Interviewer: How does a nanobody grip a site where hydrophobic strands lie beside a run of acidic side chains? The target is a DUF695 domain-containing protein from the Bacteroidota/Chlorobiota group.

Target sequence: MSWDIVLFNSNQRINSPEDVDEDLLIPVLFSEIFETHFKNIIKKDNHREIKGEDYSIMYFADDEPASNTLLFLYGENAIYPIIDLAIKNNWQVFDTALNEMIDLQNPSKNGYKNFQTYLNQILNN

Starting nanobody: QWQLVESGGGLVQAGGSLRLSCTASGFAVSKNPMGWYRQTAGNEREWVALIFRFGLTFYADSVKGRFTISRDNAKNTVYLQMNSLKPEDTAVYYCTARLRDRETMESYRYWGQGTPVTVSS

Folding the sequences together gives this model.
Amino acid sequence: MSWDIVLFNSNQRINSPEDVDEDLLIPVLFSEIFETHFKNIIKKDNHREIKGEDYSIMYFADDEPASNTLLFLYGENAIYPIIDLAIKNNWQVFDTALNEMIDLQNPSKNGYKNFQTYLNQILNN
Amino acid sequence: QWQLVESGGGLVQAGGSLRLSCTASGFAVSKNPMGWYRQTAGNEREWVALIFRFGLTFYADSVKGRFTISRDNAKNTVYLQMNSLKPEDTAVYYCTARLRDRETMESYRYWGQGTPVTVSS
């Protein structure tokens, strides 16, 4: 089961999805930025997979600029390259499982351990 | 004049399903953020589901995996499919839109009149 996150390209502070003003989001070609930043991207049709040593990140290729995008993270270390890229590009990161923005200044606060706790709760019910 | 009209509320047993509809007039649901909120007596409205202009959806923790927001652009209608309903889902459900005034560039949230949903145990 993937850890699903959303990237927002925005200068406005986002606390939750209901606070988002889409007109203030800034379109960007996420796929081009990913391909510039990551060297190991597997391409199959419209699917993309960033492969790391102990993680992978799946996303769908975009053909037009978008102000937000969904990433499917596998492995606990998948989040750290994304946080690094988000800091460099002034993106904000939303955790769809916890319904919380990830604190890029203190990422251990919203890290993989919290996602694992969430998974254990839903799998044991 | 912009208007949102909800329908589809009612009484349903726990574990049941219900589909709410929200038909917009005066603007296109395909071009504006839409959503559903709900309110119980004595409480503030709480968001339930949102659909962004370009189709990305978000859900409150309490409804994740059970509720699905969608839209039909041809009918200018937004839906909330509510499955596996629980008594705590009992509320008045409001359709909402965030619209931007072209002249002032200010954004406003508009609400429907609400459709009540009661989930019996």

Designer: It has to suit both kinds of surface. Every structure and binding change here is computed, not measured. Numbering is sequential along each chain, and each mutant is built on the best design so far, the reference.

Interviewer: Does Pro33→His/Phe58→Tyr outperform the starting nanobody?

Designer: Pro33 in CDR1 grazes target Glu22, while Phe58 in CDR2 rests against target Val6, Phe8, Pro17 and Phe94. No, the mutant is predicted to underperform. It has no reliable placement, so its contacts cannot say why.

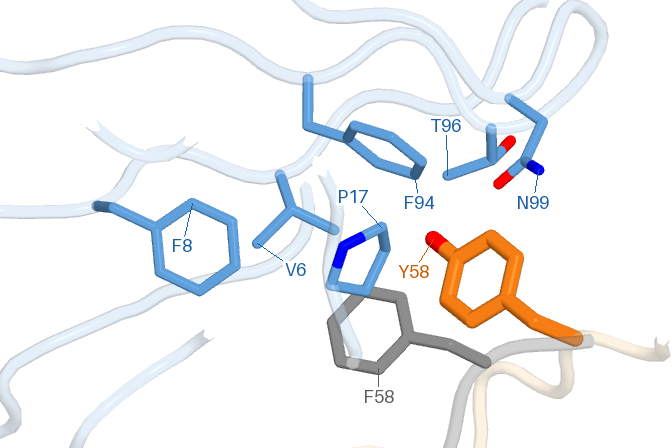
Phe58→Tyr, with the old side chain gray, the new one orange, and target residues including Val6, Phe8, Pro17 and Phe94 blue. Throughout, dashed lines are the polar contacts of just the one model drawn; the discussion ignores those that don't recur across predictions.

Interviewer: With Phe54→His/Phe58→Tyr, should we expect improvement?

Designer: Phe54 in CDR2 only brushes target Glu22, and Phe58 covers that hydrophobic patch. No, expect a decline, again with uncertain placement. Burying tyrosine's hydroxyl may be costly, though neither mutant isolates it.

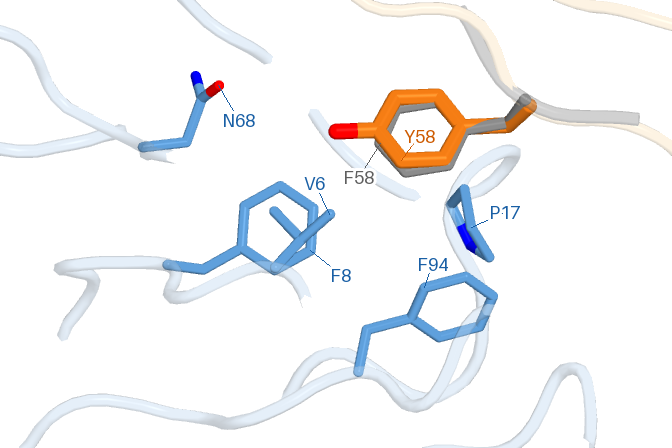
Phe58→Tyr beside target Val6, Phe8, Pro17, Asn68 and Phe94.

Interviewer: How does Arg98→Asp compare with the reference?

Designer: Arg98 in CDR3 lightly touches target Glu18 and Val20. Predicted affinity falls short. No dependable complex emerges, but the acidic stretch plausibly repels aspartate.

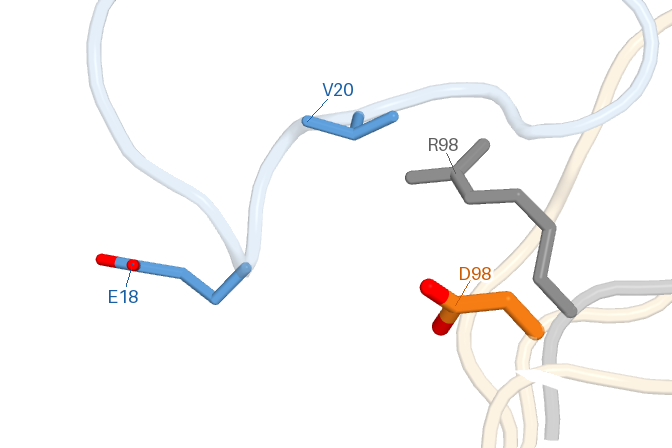
Arg98→Asp near target Glu18 and Val20.

Interviewer: What happens with Phe58→Ile/Arg109→Tyr?

Designer: Phe58 sits on the hydrophobic patch, and Arg109 in CDR3 hydrogen-bonds to target Glu18's backbone. Modelled binding deteriorates, leaving the pose unresolved. Losing either the ring or that bond could be responsible.

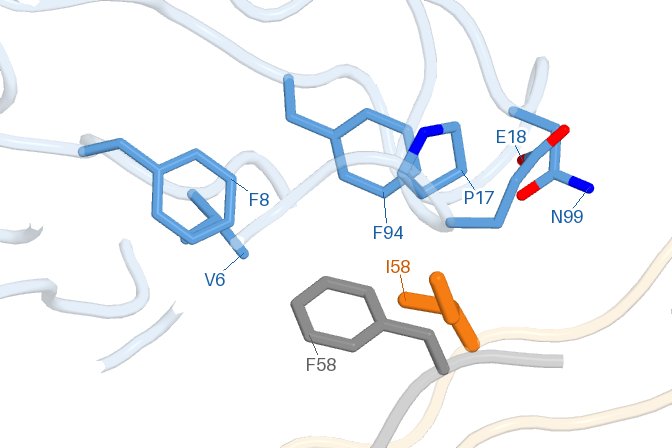
Phe58→Ile among target Val6, Phe8, Pro17 and Phe94.

Interviewer: Does Arg53→Lys/Leu56→Phe beat the reference?

Designer: In CDR2, Arg53 lies against target Glu22, makes a backbone hydrogen bond with it and salt-bridges target Asp23; Leu56 touches target Val6. No, it underperforms in the prediction. Without a trustworthy pose, I can only suspect the ring's bulk, since lysine preserves the charge.

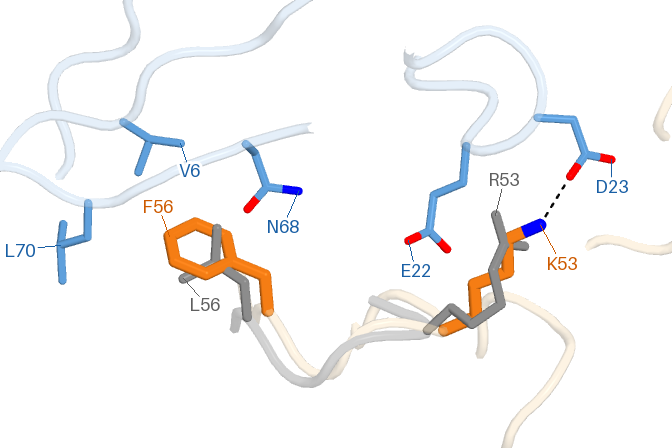
Arg53→Lys/Leu56→Phe with target Val6, Glu22, Asp23 and Leu70.

Interviewer: Should Phe52→Asn/Arg98→Lys improve the binder?

Designer: Phe52 in CDR2 presses against target Phe8, Val20 and Glu22, whereas Arg98 barely reaches the target. No, expect a decline. The placement is uncertain, but a small amide seems a poor substitute for a hydrophobic ring. Lysine may contribute too.

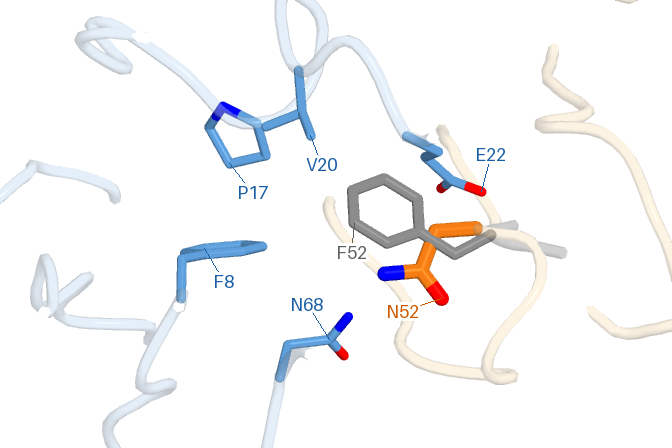
Phe52→Asn facing target Phe8, Val20 and Glu22.

Interviewer: How does Pro33→Leu/Arg53→Lys compare?

Designer: Pro33 skims target Glu22, and Arg53 holds target Glu22 and Asp23. Computed affinity matches the reference closely, so neither swap is kept. Lys53 repeats arginine's contacts and Leu33 merely grazes target Val20 and Glu22, which may explain the tie.

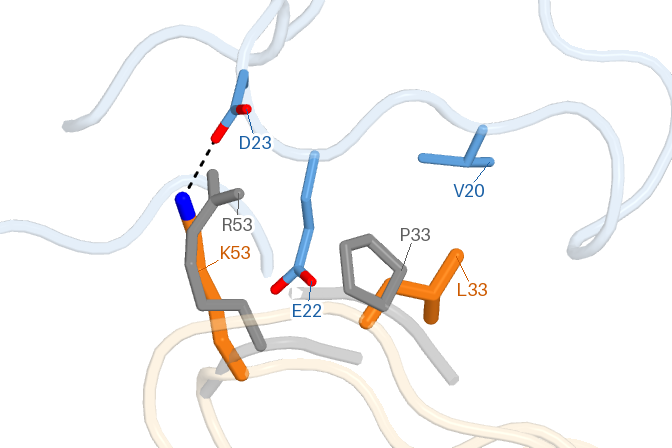
Pro33→Leu/Arg53→Lys beside target Val20, Glu22 and Asp23.

Interviewer: What happens when the binder carries Phe52→Ile/Phe58→Arg?

Designer: Both original rings contact target Phe8 and its neighbours. Predicted binding deteriorates, with no clear pose. Charge on the hydrophobic patch could hurt, as could thinner packing at binder position 52.

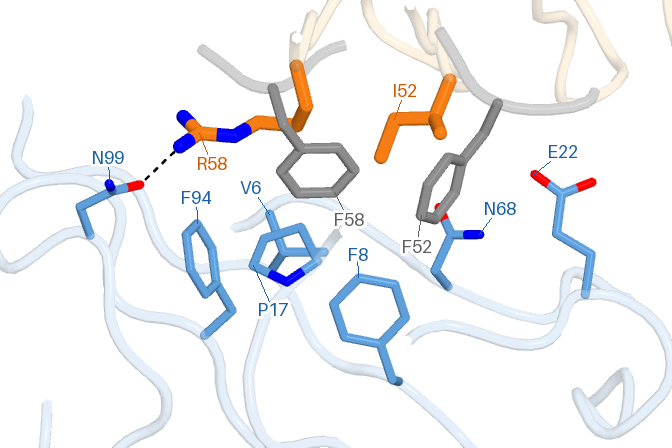
Phe52→Ile/Phe58→Arg with target Val6, Phe8, Pro17, Glu22 and Phe94.

Interviewer: Does Leu50→Asn outperform the reference?

Designer: Leu50 in CDR2 nestles against target Pro17 and Glu18. No, it is predicted to underperform. The complex is uncertain, but proline's nonpolar ring probably suits leucine better than an amide.

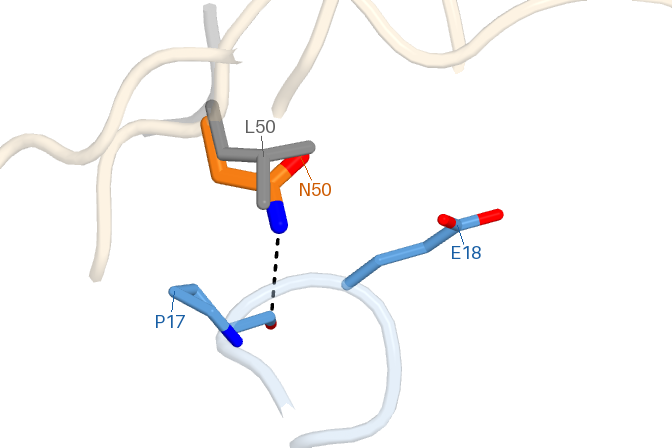
Leu50→Asn next to target Pro17 and Glu18.

Interviewer: If we introduce Arg53→Lys/Leu56→Ile, should we expect improvement?

Designer: Arg53 engages target Glu22 and Asp23, while Leu56 reaches only target Val6. Yes, a large improvement is expected, and this becomes the reference. Lys53 keeps the same partners, while Ile56 meets target Val6, Asn68, Thr69 and Leu70. Elsewhere, binder Phe54 settles against target Glu22 and Ala66, and binder Arg98 against target Asp21.

Isoleucine branches nearer the backbone than leucine, which may fit these strands better. Since the other Lys53 mutants show no gain, Ile56 is the likelier cause, though it is not tested alone.

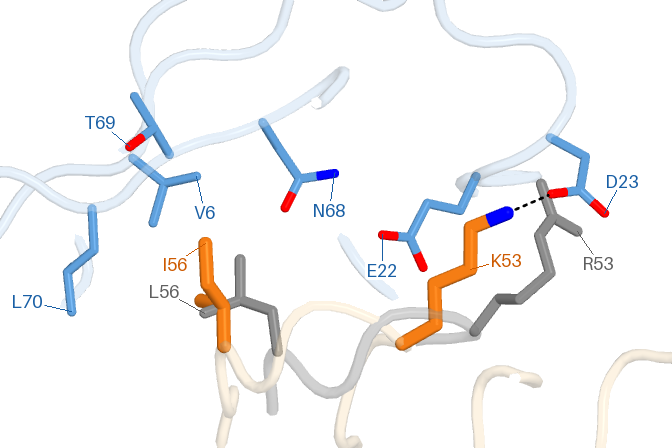
Arg53→Lys/Leu56→Ile with target Val6, Glu22, Asp23, Asn68, Thr69 and Leu70.

Interviewer: How does Phe54→Gly compare with that reference?

Designer: Phe54 now leans on target Glu22 and Ala66. The mutant outperforms it in predicted affinity and is carried forward. Gly54 scarcely touches target Glu22, while binder Pro33 now rests against that residue. The contacts hardly explain the gain; perhaps glycine lets the loop turn more easily.

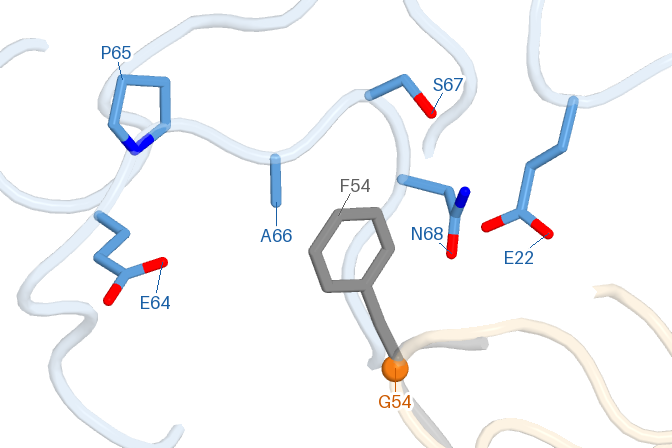
Phe54→Gly near target Glu22, Pro65 and Ala66.

Interviewer: What happens with Pro33→Glu/Lys53→Arg?

Designer: Both old residues contact target Glu22, and Lys53 also pairs with target Asp23. Modelled binding improves, making this the reference. Arg53 retains those contacts, Glu33 only brushes target Val20 and Glu22, and Ser107 in CDR3 gains a hydrogen bond to target Asp23. That bond may help, but neither swap can take sole credit, and the contacts show no reason to favor glutamate beside an acidic surface.

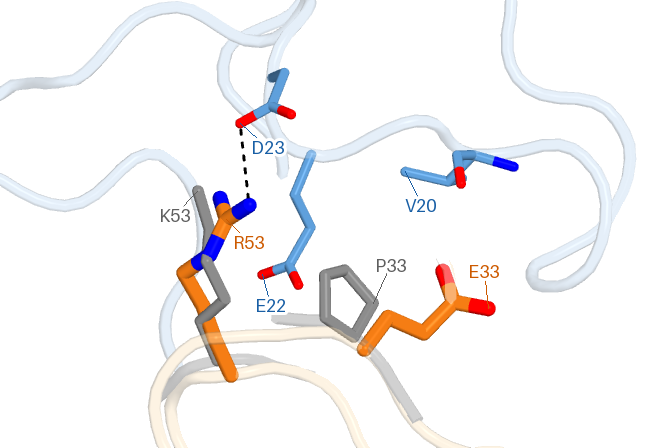
Pro33→Glu/Lys53→Arg beside target Val20, Glu22 and Asp23.

Interviewer: Does Leu50→Asn/Arg53→Gly outperform it?

Designer: Leu50 covers target Pro17 and Glu18; Arg53 grips target Glu22 and Asp23. No, predicted binding is far worse. Asn50 trades packing for a hydrogen bond to target Pro17's backbone, and Gly53 keeps only the backbone bond with target Glu22. Those bonds apparently cannot replace the lost packing and salt bridge.

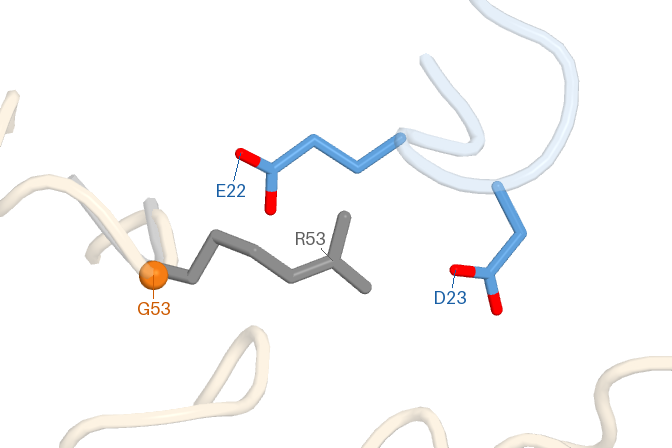
Arg53→Gly opposite target Glu22 and Asp23.

Interviewer: Should we expect Glu33→Tyr to help?

Designer: Glu33 makes just glancing contact with target Val20 and Glu22. No, expect a steep decline. Tyr33 skims target Pro17, Glu18, Val20 and Glu22 without settling on any. These contacts explain little, though a ring may be too bulky where proline, leucine and glutamate fit.

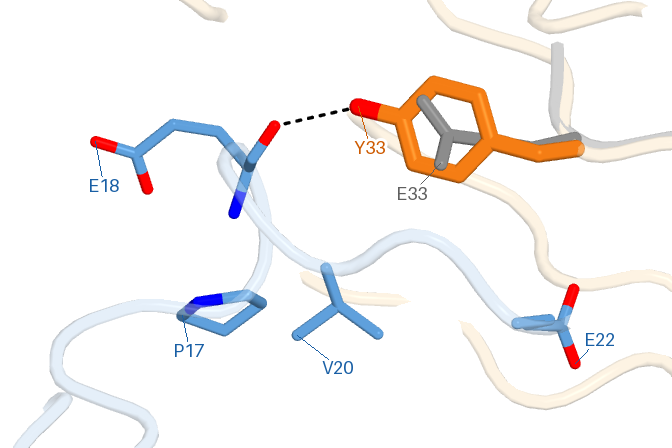
Glu33→Tyr near target Pro17, Glu18, Val20 and Glu22.

Interviewer: How does Phe52→Val/Ser107→Tyr compare?

Designer: Phe52 spans target Phe8, Val20 and Glu22, and Ser107 hydrogen-bonds to target Asp23. Computed affinity falls far short, with no credible placement. Valine may be too short to bridge that surface, or tyrosine too large for serine's spot.

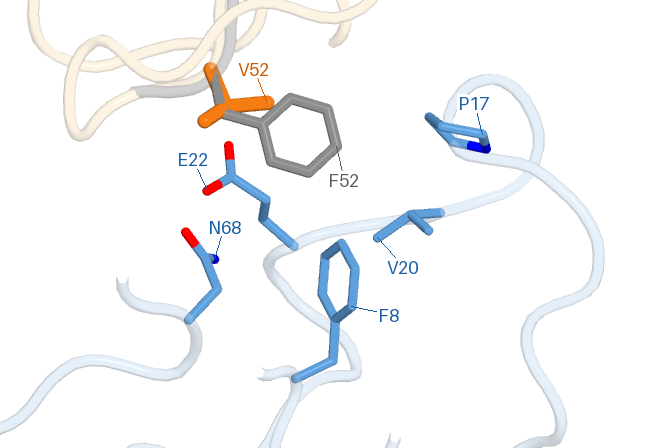
Phe52→Val laid onto the earlier design's pose, with target Phe8, Val20 and Glu22.

Interviewer: What happens with Leu50→Phe/Phe58→Met?

Designer: Leu50 and Phe58 both lie against target Pro17, with Phe58 also covering the strands. Predicted binding deteriorates sharply. The new residues keep the same partners, but binder Phe52 loses target Phe8, and binder Ser107 loses its bond to target Asp23. The altered shapes may displace other parts of the interface.

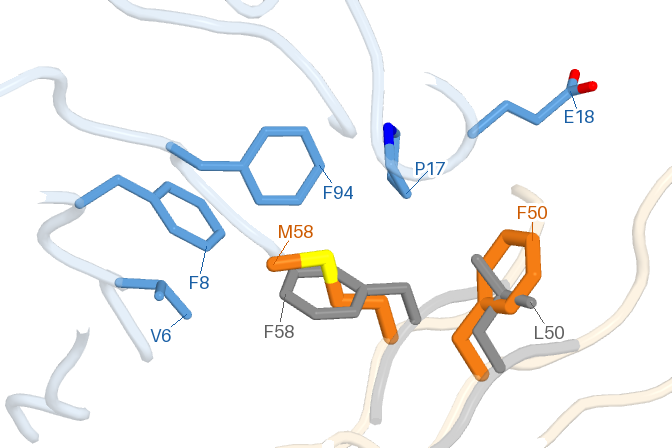
Leu50→Phe/Phe58→Met among target Val6, Phe8, Pro17, Glu18 and Phe94.

Interviewer: Does Phe58→Trp outperform the reference?

Designer: Phe58 still meets target Val6, Phe8, Pro17 and Phe94. No, it is predicted to underperform by a wide margin, and its pose is unreliable. Tryptophan is also aromatic, so size and shape probably matter here.

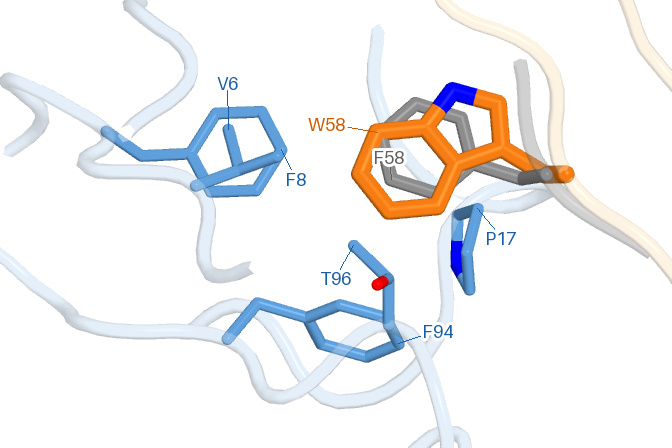
Phe58→Trp beside target Val6, Phe8, Pro17 and Phe94.

Interviewer: Which design ranks highest overall?

Designer: The one carrying Pro33→Glu/Phe54→Gly/Leu56→Ile, with Arg53 as in the start. Its modelled interface is confident, and its predicted binding is far better than the starting nanobody's.

Its sequence: QWQLVESGGGLVQAGGSLRLSCTASGFAVSKNEMGWYRQTAGNEREWVALIFRGGITFYADSVKGRFTISRDNAKNTVYLQMNSLKPEDTAVYYCTARLRDRETMESYRYWGQGTPVTVSS

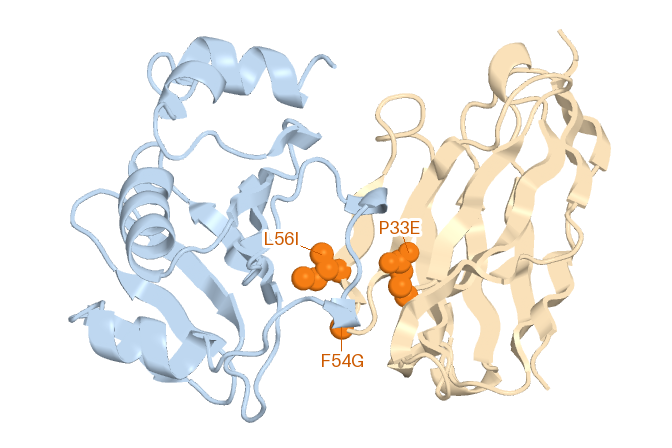
The whole final complex, with the target pale blue, the binder pale orange and side chains that differ from the start as orange spheres.

Interviewer: What does this target want from a binder?

Designer: The predictions favor closely fitted hydrophobic side chains in CDR2: Leu50 on target Pro17, Phe52 and Phe58 around target Phe8, and Ile56 reaching from target Val6 to Leu70. At binder position 54, they prefer glycine to phenylalanine.

Along the target's acidic stretch, from Glu18 to Asp23, they favor positive charge and hydrogen-bond donors, supplied by binder Arg53, Arg98, Arg100, Ser107 and Arg109. Binder Trp47 also bonds to target Glu18, and binder Tyr59, Asp61 and Lys64 meet target Asn99, although these four, like Arg100, are never varied.

They argue against aspartate at binder position 98, asparagine at 50 and tyrosine at 33. Every mutant replacing Phe52 or Phe58 also ranks lower, mostly alongside another swap, so the predictions favor keeping both rings.